The target is ribose 5-phosphate isomerase B.

Target sequence: MKIAIGADHGAFDRKAEVIEHLRSAGHEVKDFGTYTPDSCDYPAIGRSVAEAVASGEYDRGIVMCTTGIGISIVANKVRGIRCALCSDVTSARLTRMHNDANMLSMGAGIIGPNLTMDIVDTFLNTEFSNEEKHVRRISQLKEMEDKA

Starting binder sequence: SEELEEAEEELEELEELQGMELSEEEMRAMQNRAFDLLIELAEAQGMDPESIAEGKRLKARPPPKNKSLRKLYMESLLVSIENILKFQAEREAQ

Modelled complex:
Amino acid sequence: MKIAIGADHGAFDRKAEVIEHLRSAGHEVKDFGTYTPDSCDYPAIGRSVAEAVASGEYDRGIVMCTTGIGISIVANKVRGIRCALCSDVTSARLTRMHNDANMLSMGAGIIGPNLTMDIVDTFLNTEFSNEEKHVRRISQLKEMEDKA
Amino acid sequence: SEELEEAEEELEELEELQGMELSEEEMRAMQNRAFDLLIELAEAQGMDPESIAEGKRLKARPPPKNKSLRKLYMESLLVSIENILKFQAEREAQ
């Protein structure tokens, strides 16, 4: 897959570890850095990764900060993005199956390196179920974005 | 501006070095140069003091012993420098 990744300074080390993990598994990974043109705070990084995914240039985006919460909020303000904050592998699997999440958020201060890689692998390797009810609900999210 | 051109030249040199086989001493010197450029640019842009302090804290840490992680750290620094320089170039073109 072609993956966009970004993190603030609180996840600087974890981002490097995730990049190494993904590239060793054969993924094409673009590091969006920790500092942006506007700011070194997580909103600027989260927005940059989310816009790159929303444009269709990248298959998935991964964003990290200390908790993963703030950067996930930022990503979800970008039209077309469904970013899931995951702290366990079950959430990573279900958000892919049910919500067709195109971005993953994680907290480098919340989960350790081993769980991080398990979540990343689960998120990237789980297919959207394509069940009619989930497709319909995702369409409703798109309608909300169009009316905003 | 002369300052923007100097920073762009430093970035180009660092990118060339990133592609080479370097000793540990050379890699450490290269990382220090990259941190210095990043911090300089962040200060010149008036980025918030906490973010500048965090950059200085990261510079002060010993580099990772793992060679591939050291390269990935450097890659992240160079991308961050490029982000800032693109913003500066766009502002000067207005």

All structures and binding effects described here are computed predictions, and none should be taken as measured.

The first variant carries S80Y in binder helix 4, where the serine hydrogen-bonds to the backbone of target T34 and Y35 and rests against Y35. Predicted affinity decreases sharply. The model finds no reliable placement for the binder, probably because a tyrosine ring cannot fit so close to the target backbone.

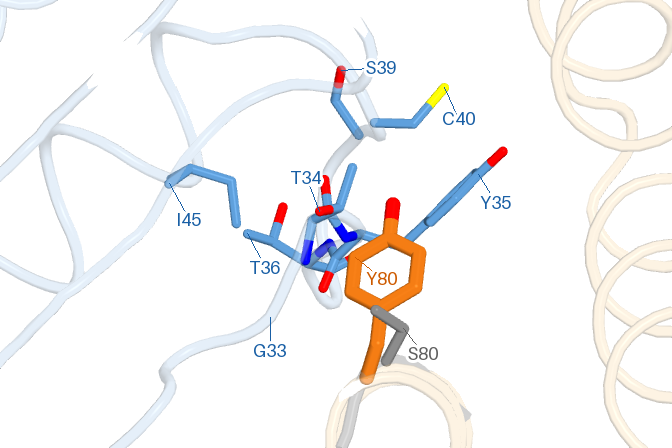
S80Y laid onto the earlier pose, with the old side chain in gray, the new one in orange and target residues, including T34 and Y35, in blue. The close-ups each come from a single predicted structure, whose polar contacts are dashed; a bond that most other predictions lack is treated as absent in the text.

In binder helix 3, S51Q replaces a serine that touches target C40 and hydrogen-bonds through its own backbone to target Y35. By the model, this variant is more likely to bind than the start, and it becomes the best design so far. Q51 forms a hydrogen bond with target D41, which suggests that the longer side chain reaches a polar partner that serine cannot.

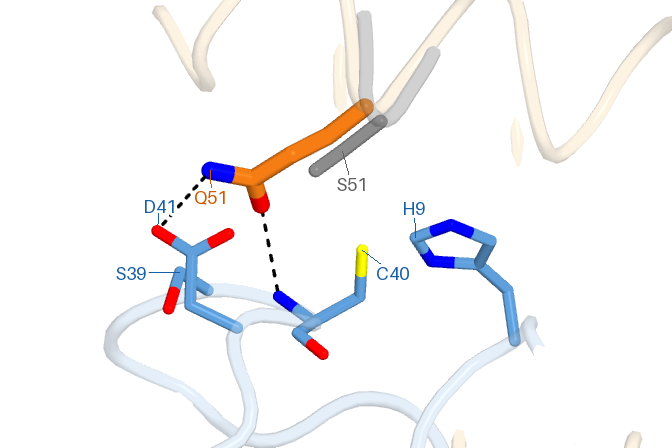
S51Q beside target H9, S39, C40 and D41.

With Q51 in place, N83R alters a helix 4 asparagine that hydrogen-bonds to the backbone of target F32 and Y35. The result is a large decrease in predicted affinity. No dependable pose emerges, and arginine may simply be too long to reproduce the short amide's bonds.

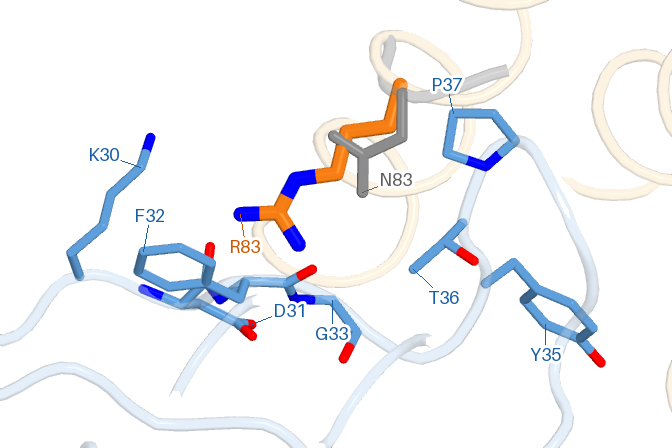
N83R laid onto the earlier pose, near target F32, G33 and Y35.

The mutation L69A shortens a helix 4 leucine that lies against A16, E17 and E20 on a target helix. The model rates this variant much less likely to bind than the best design so far. Its position on the target is uncertain, plausibly because alanine covers too little of that helix.

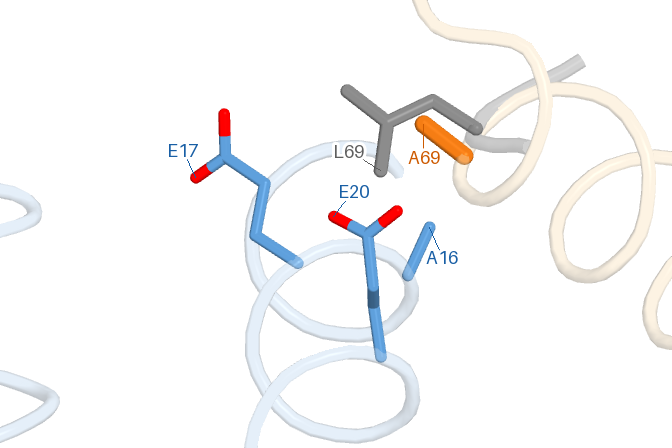
L69A overlaid on the earlier pose, with target A16, E17 and E20.

In binder helix 2, L38F puts an aromatic ring in place of a leucine that contacts target Y35. Predicted affinity falls steeply. The complex is no longer modelled with confidence, and since both residues are hydrophobic, size or shape is the likely problem.

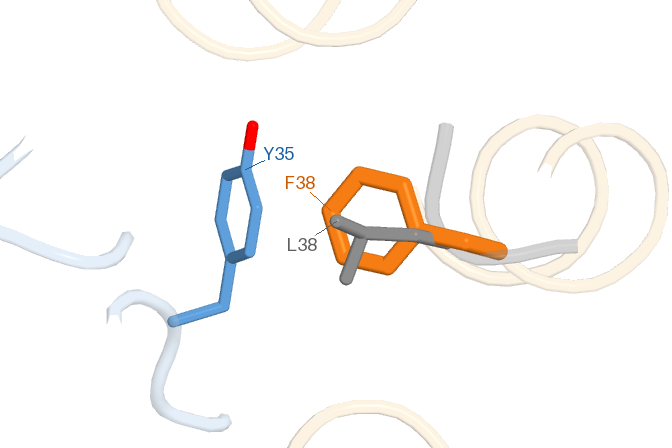
L38F next to target Y35.

The variant N83F returns to the binder asparagine that bonds to the backbone of target F32 and Y35. Binding becomes far less likely in the model, which cannot settle on a pose. Phenylalanine has no side-chain hydrogen-bonding group, and together with N83R the result suggests that this site needs a compact polar residue.

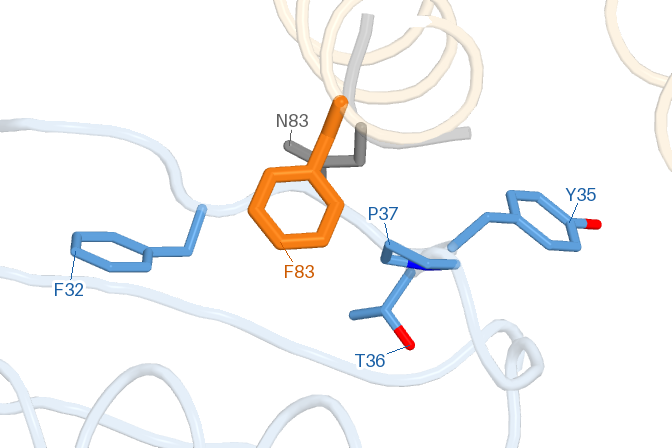
N83F laid onto the earlier pose, near target F32, Y35, T36 and P37.

In helix 3, E54H exchanges a glutamate that leans on target H9 for histidine. Predicted affinity increases greatly, and H54 joins Q51 in the best design so far. The histidine sits against target H9 and F12 and hydrogen-bonds to target Y35 and the H9 backbone. Elsewhere, binder M47 gains contact with target T36 and P37, and binder Q51 bonds to the T36 backbone. A ring that can both pack and hydrogen-bond appears well suited to this aromatic patch, and it may help seat the neighbouring residues.

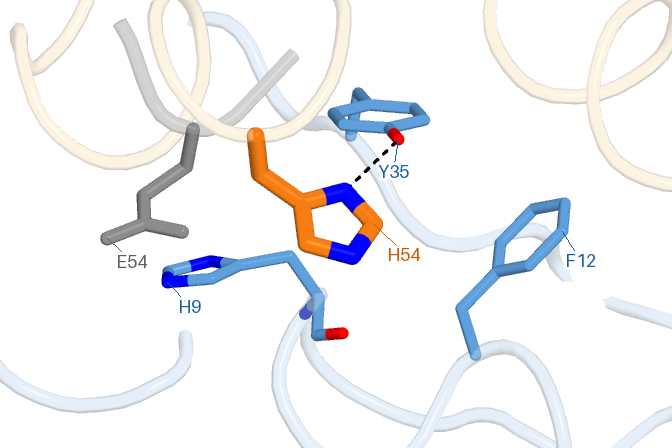
E54H among target H9, F12 and Y35.

On this new background, S80V substitutes valine for the binder serine that bonds to the backbone of target T34 and Y35. A large drop in predicted affinity follows, with no trustworthy pose. Valine is much smaller than the tyrosine tried earlier, so the site seems to need serine's closely placed hydroxyl, its minimal bulk, or both.

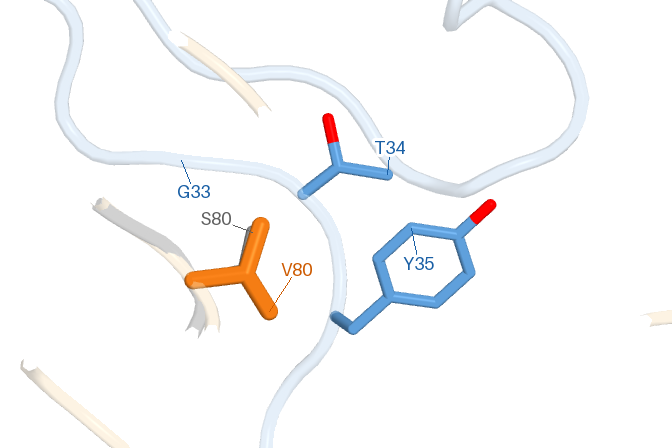
S80V overlaid on the earlier pose, with target G33, T34 and Y35.

The mutation M47Q changes the binder loop methionine that now rests on target T36 and P37. Compared with the best design so far, the variant is much less likely to bind, by the model. Q47 hydrogen-bonds to the T36 backbone and touches target D38, but it no longer contacts P37. The new polar bond apparently does not make up for the lost nonpolar packing.

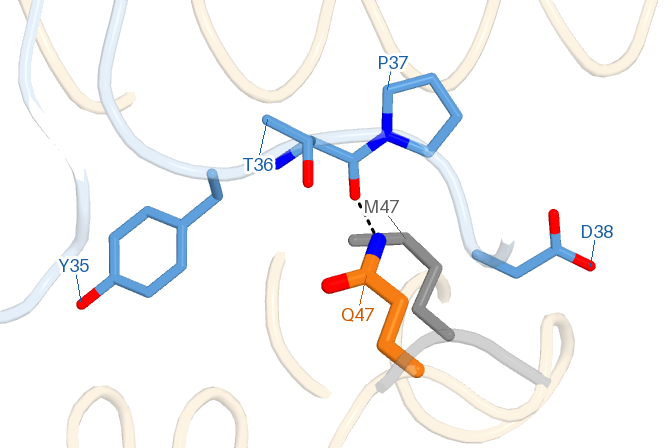
M47Q beside target Y35, T36, P37 and D38.

In helix 4, S68Y enlarges a serine that hydrogen-bonds to target E20. Predicted affinity decreases markedly, and the binder cannot be placed with confidence. Tyrosine retains a hydroxyl, but it probably holds that group too far out and crowds the target helix.

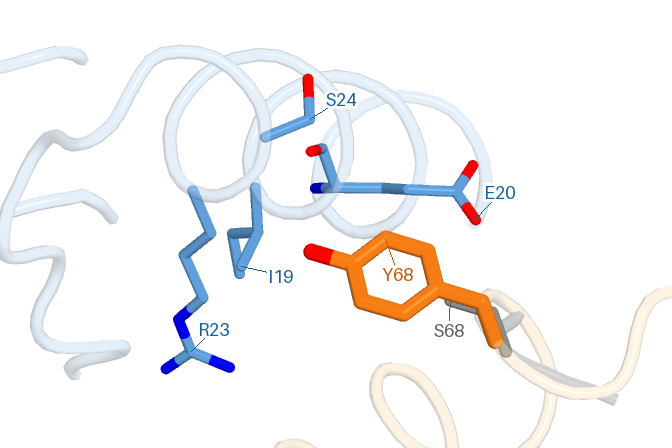
S68Y laid onto the earlier pose, near target I19, E20, R23 and S24.

The variant L77V trims a helix 4 leucine that contacts target F12. Predicted affinity increases, and V77 is carried forward with Q51 and H54. The valine still touches F12, while binder M47 gains a contact with target Y35. The smaller side chain may let the surfaces settle together more closely, although the contacts explain the gain only in part.

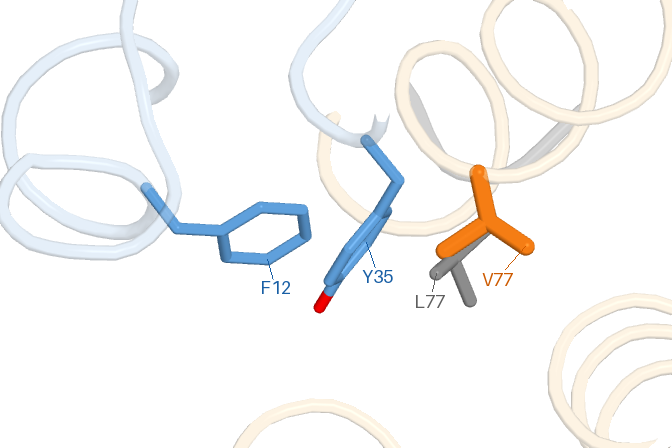
L77V with target F12 and Y35.

In helix 3, L58S places a small polar residue where another leucine meets target F12. The model finds this variant far less likely to bind. The binder adopts a different pose, in which S58 hydrogen-bonds to target T36 and D38. The leucine's hydrophobic contact with F12 therefore seems to help hold the original orientation.

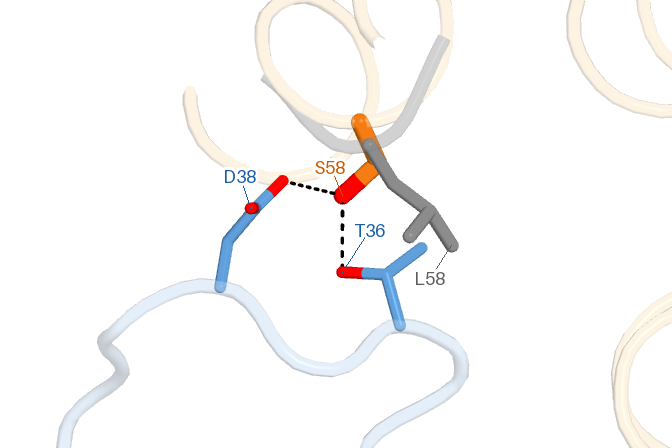
L58S with target T36 and D38, the old binder laid onto the new pose.

The mutation L72T replaces a helix 4 leucine that lies across target A16, I19 and E20. Predicted affinity is essentially unchanged, so the best design so far keeps its leucine. T72 touches the same residues and adds a hydrogen bond to E20, while binder Q51 gains contact with target H9 and binder S76 bonds to target D31. These additions may only offset the loss of hydrophobic surface.

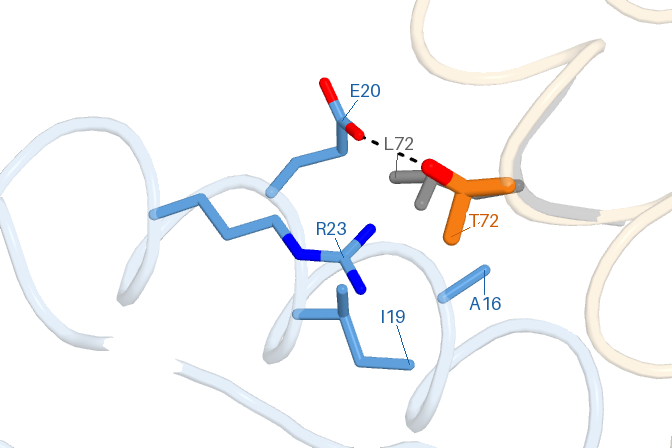
L72T facing target A16, I19, E20 and R23.

At the adjacent binder position, Y73I removes a tyrosine that contacts target F12, D13 and A16 and hydrogen-bonds to D13. This variant shows a decrease in predicted affinity. I73 reaches only F12, and binder L69, L72 and S76 lose contacts with target E20, A16 and T34, respectively, although S76 gains a bond to target D31. Tyrosine probably fits better because its ring and hydroxyl serve both the nonpolar and the acidic parts of this patch.

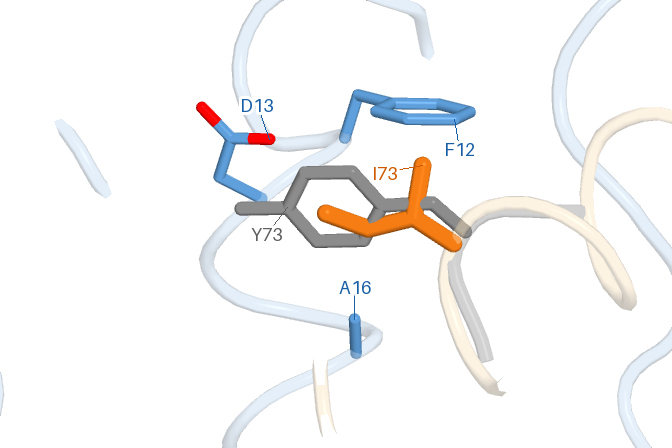
Y73I beside target F12, D13 and A16.

The variant M47K introduces a positive charge at the binder loop methionine, which by now lies against target Y35, T36 and P37. By the model, binding is much less likely, and no well-defined complex results. As with glutamine, a polar tip seems a poor substitute for methionine against this target loop.

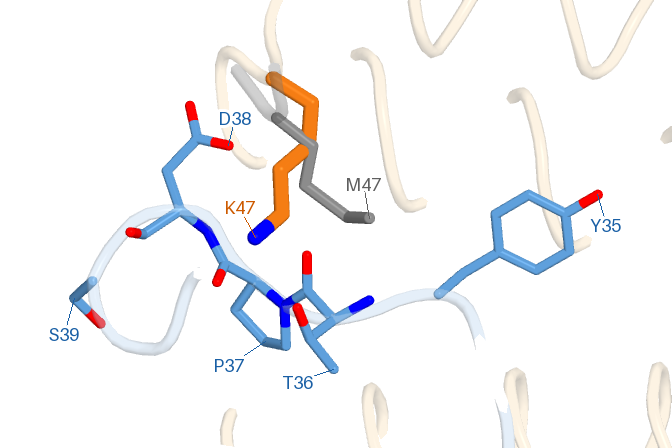
M47K laid onto the earlier pose, near target Y35, T36, P37 and D38.

The best design overall combines S51Q, E54H and L77V. Its predicted affinity is far higher than that of the start, and its interface is modelled with confidence.

Final binder sequence: SEELEEAEEELEELEELQGMELSEEEMRAMQNRAFDLLIELAEAQGMDPEQIAHGKRLKARPPPKNKSLRKLYMESVLVSIENILKFQAEREAQ

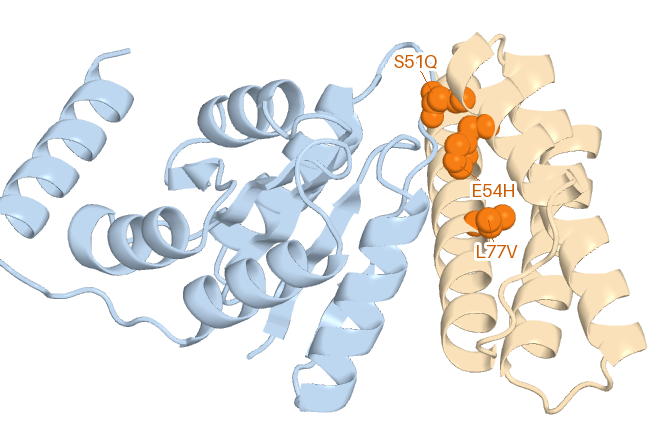
The whole final complex, with the target in pale blue, the binder in pale orange and the side chains changed by S51Q, E54H and L77V as orange spheres.

The predictions favor a binder that surrounds target F12 and Y35 with closely fitted side chains. Around F12, that means leucine at binder position 58, valine rather than leucine at 77, and a tyrosine at 73 that also bonds to target D13. Histidine at 54, the source of the largest gain, links target H9, F12 and Y35. Along the target loop from F32 to P37, the model prefers nonpolar packing from binder L38 and M47, with hydrogen bonds to the target backbone from the compact S80 and N83 and the longer Q51. Against the target helix, it favors leucine at 69 and a serine at 68 that bonds to E20, while position 72 accepts leucine or threonine.

The changes to avoid, by the same predictions, are bulkier residues at binder positions 38, 68, 80 and 83, polar or charged replacements at 47, and shorter side chains at 58, 69 and 73. A new hydrogen bond does not raise predicted affinity in these variants when it comes at the cost of a well-fitted hydrophobic side chain.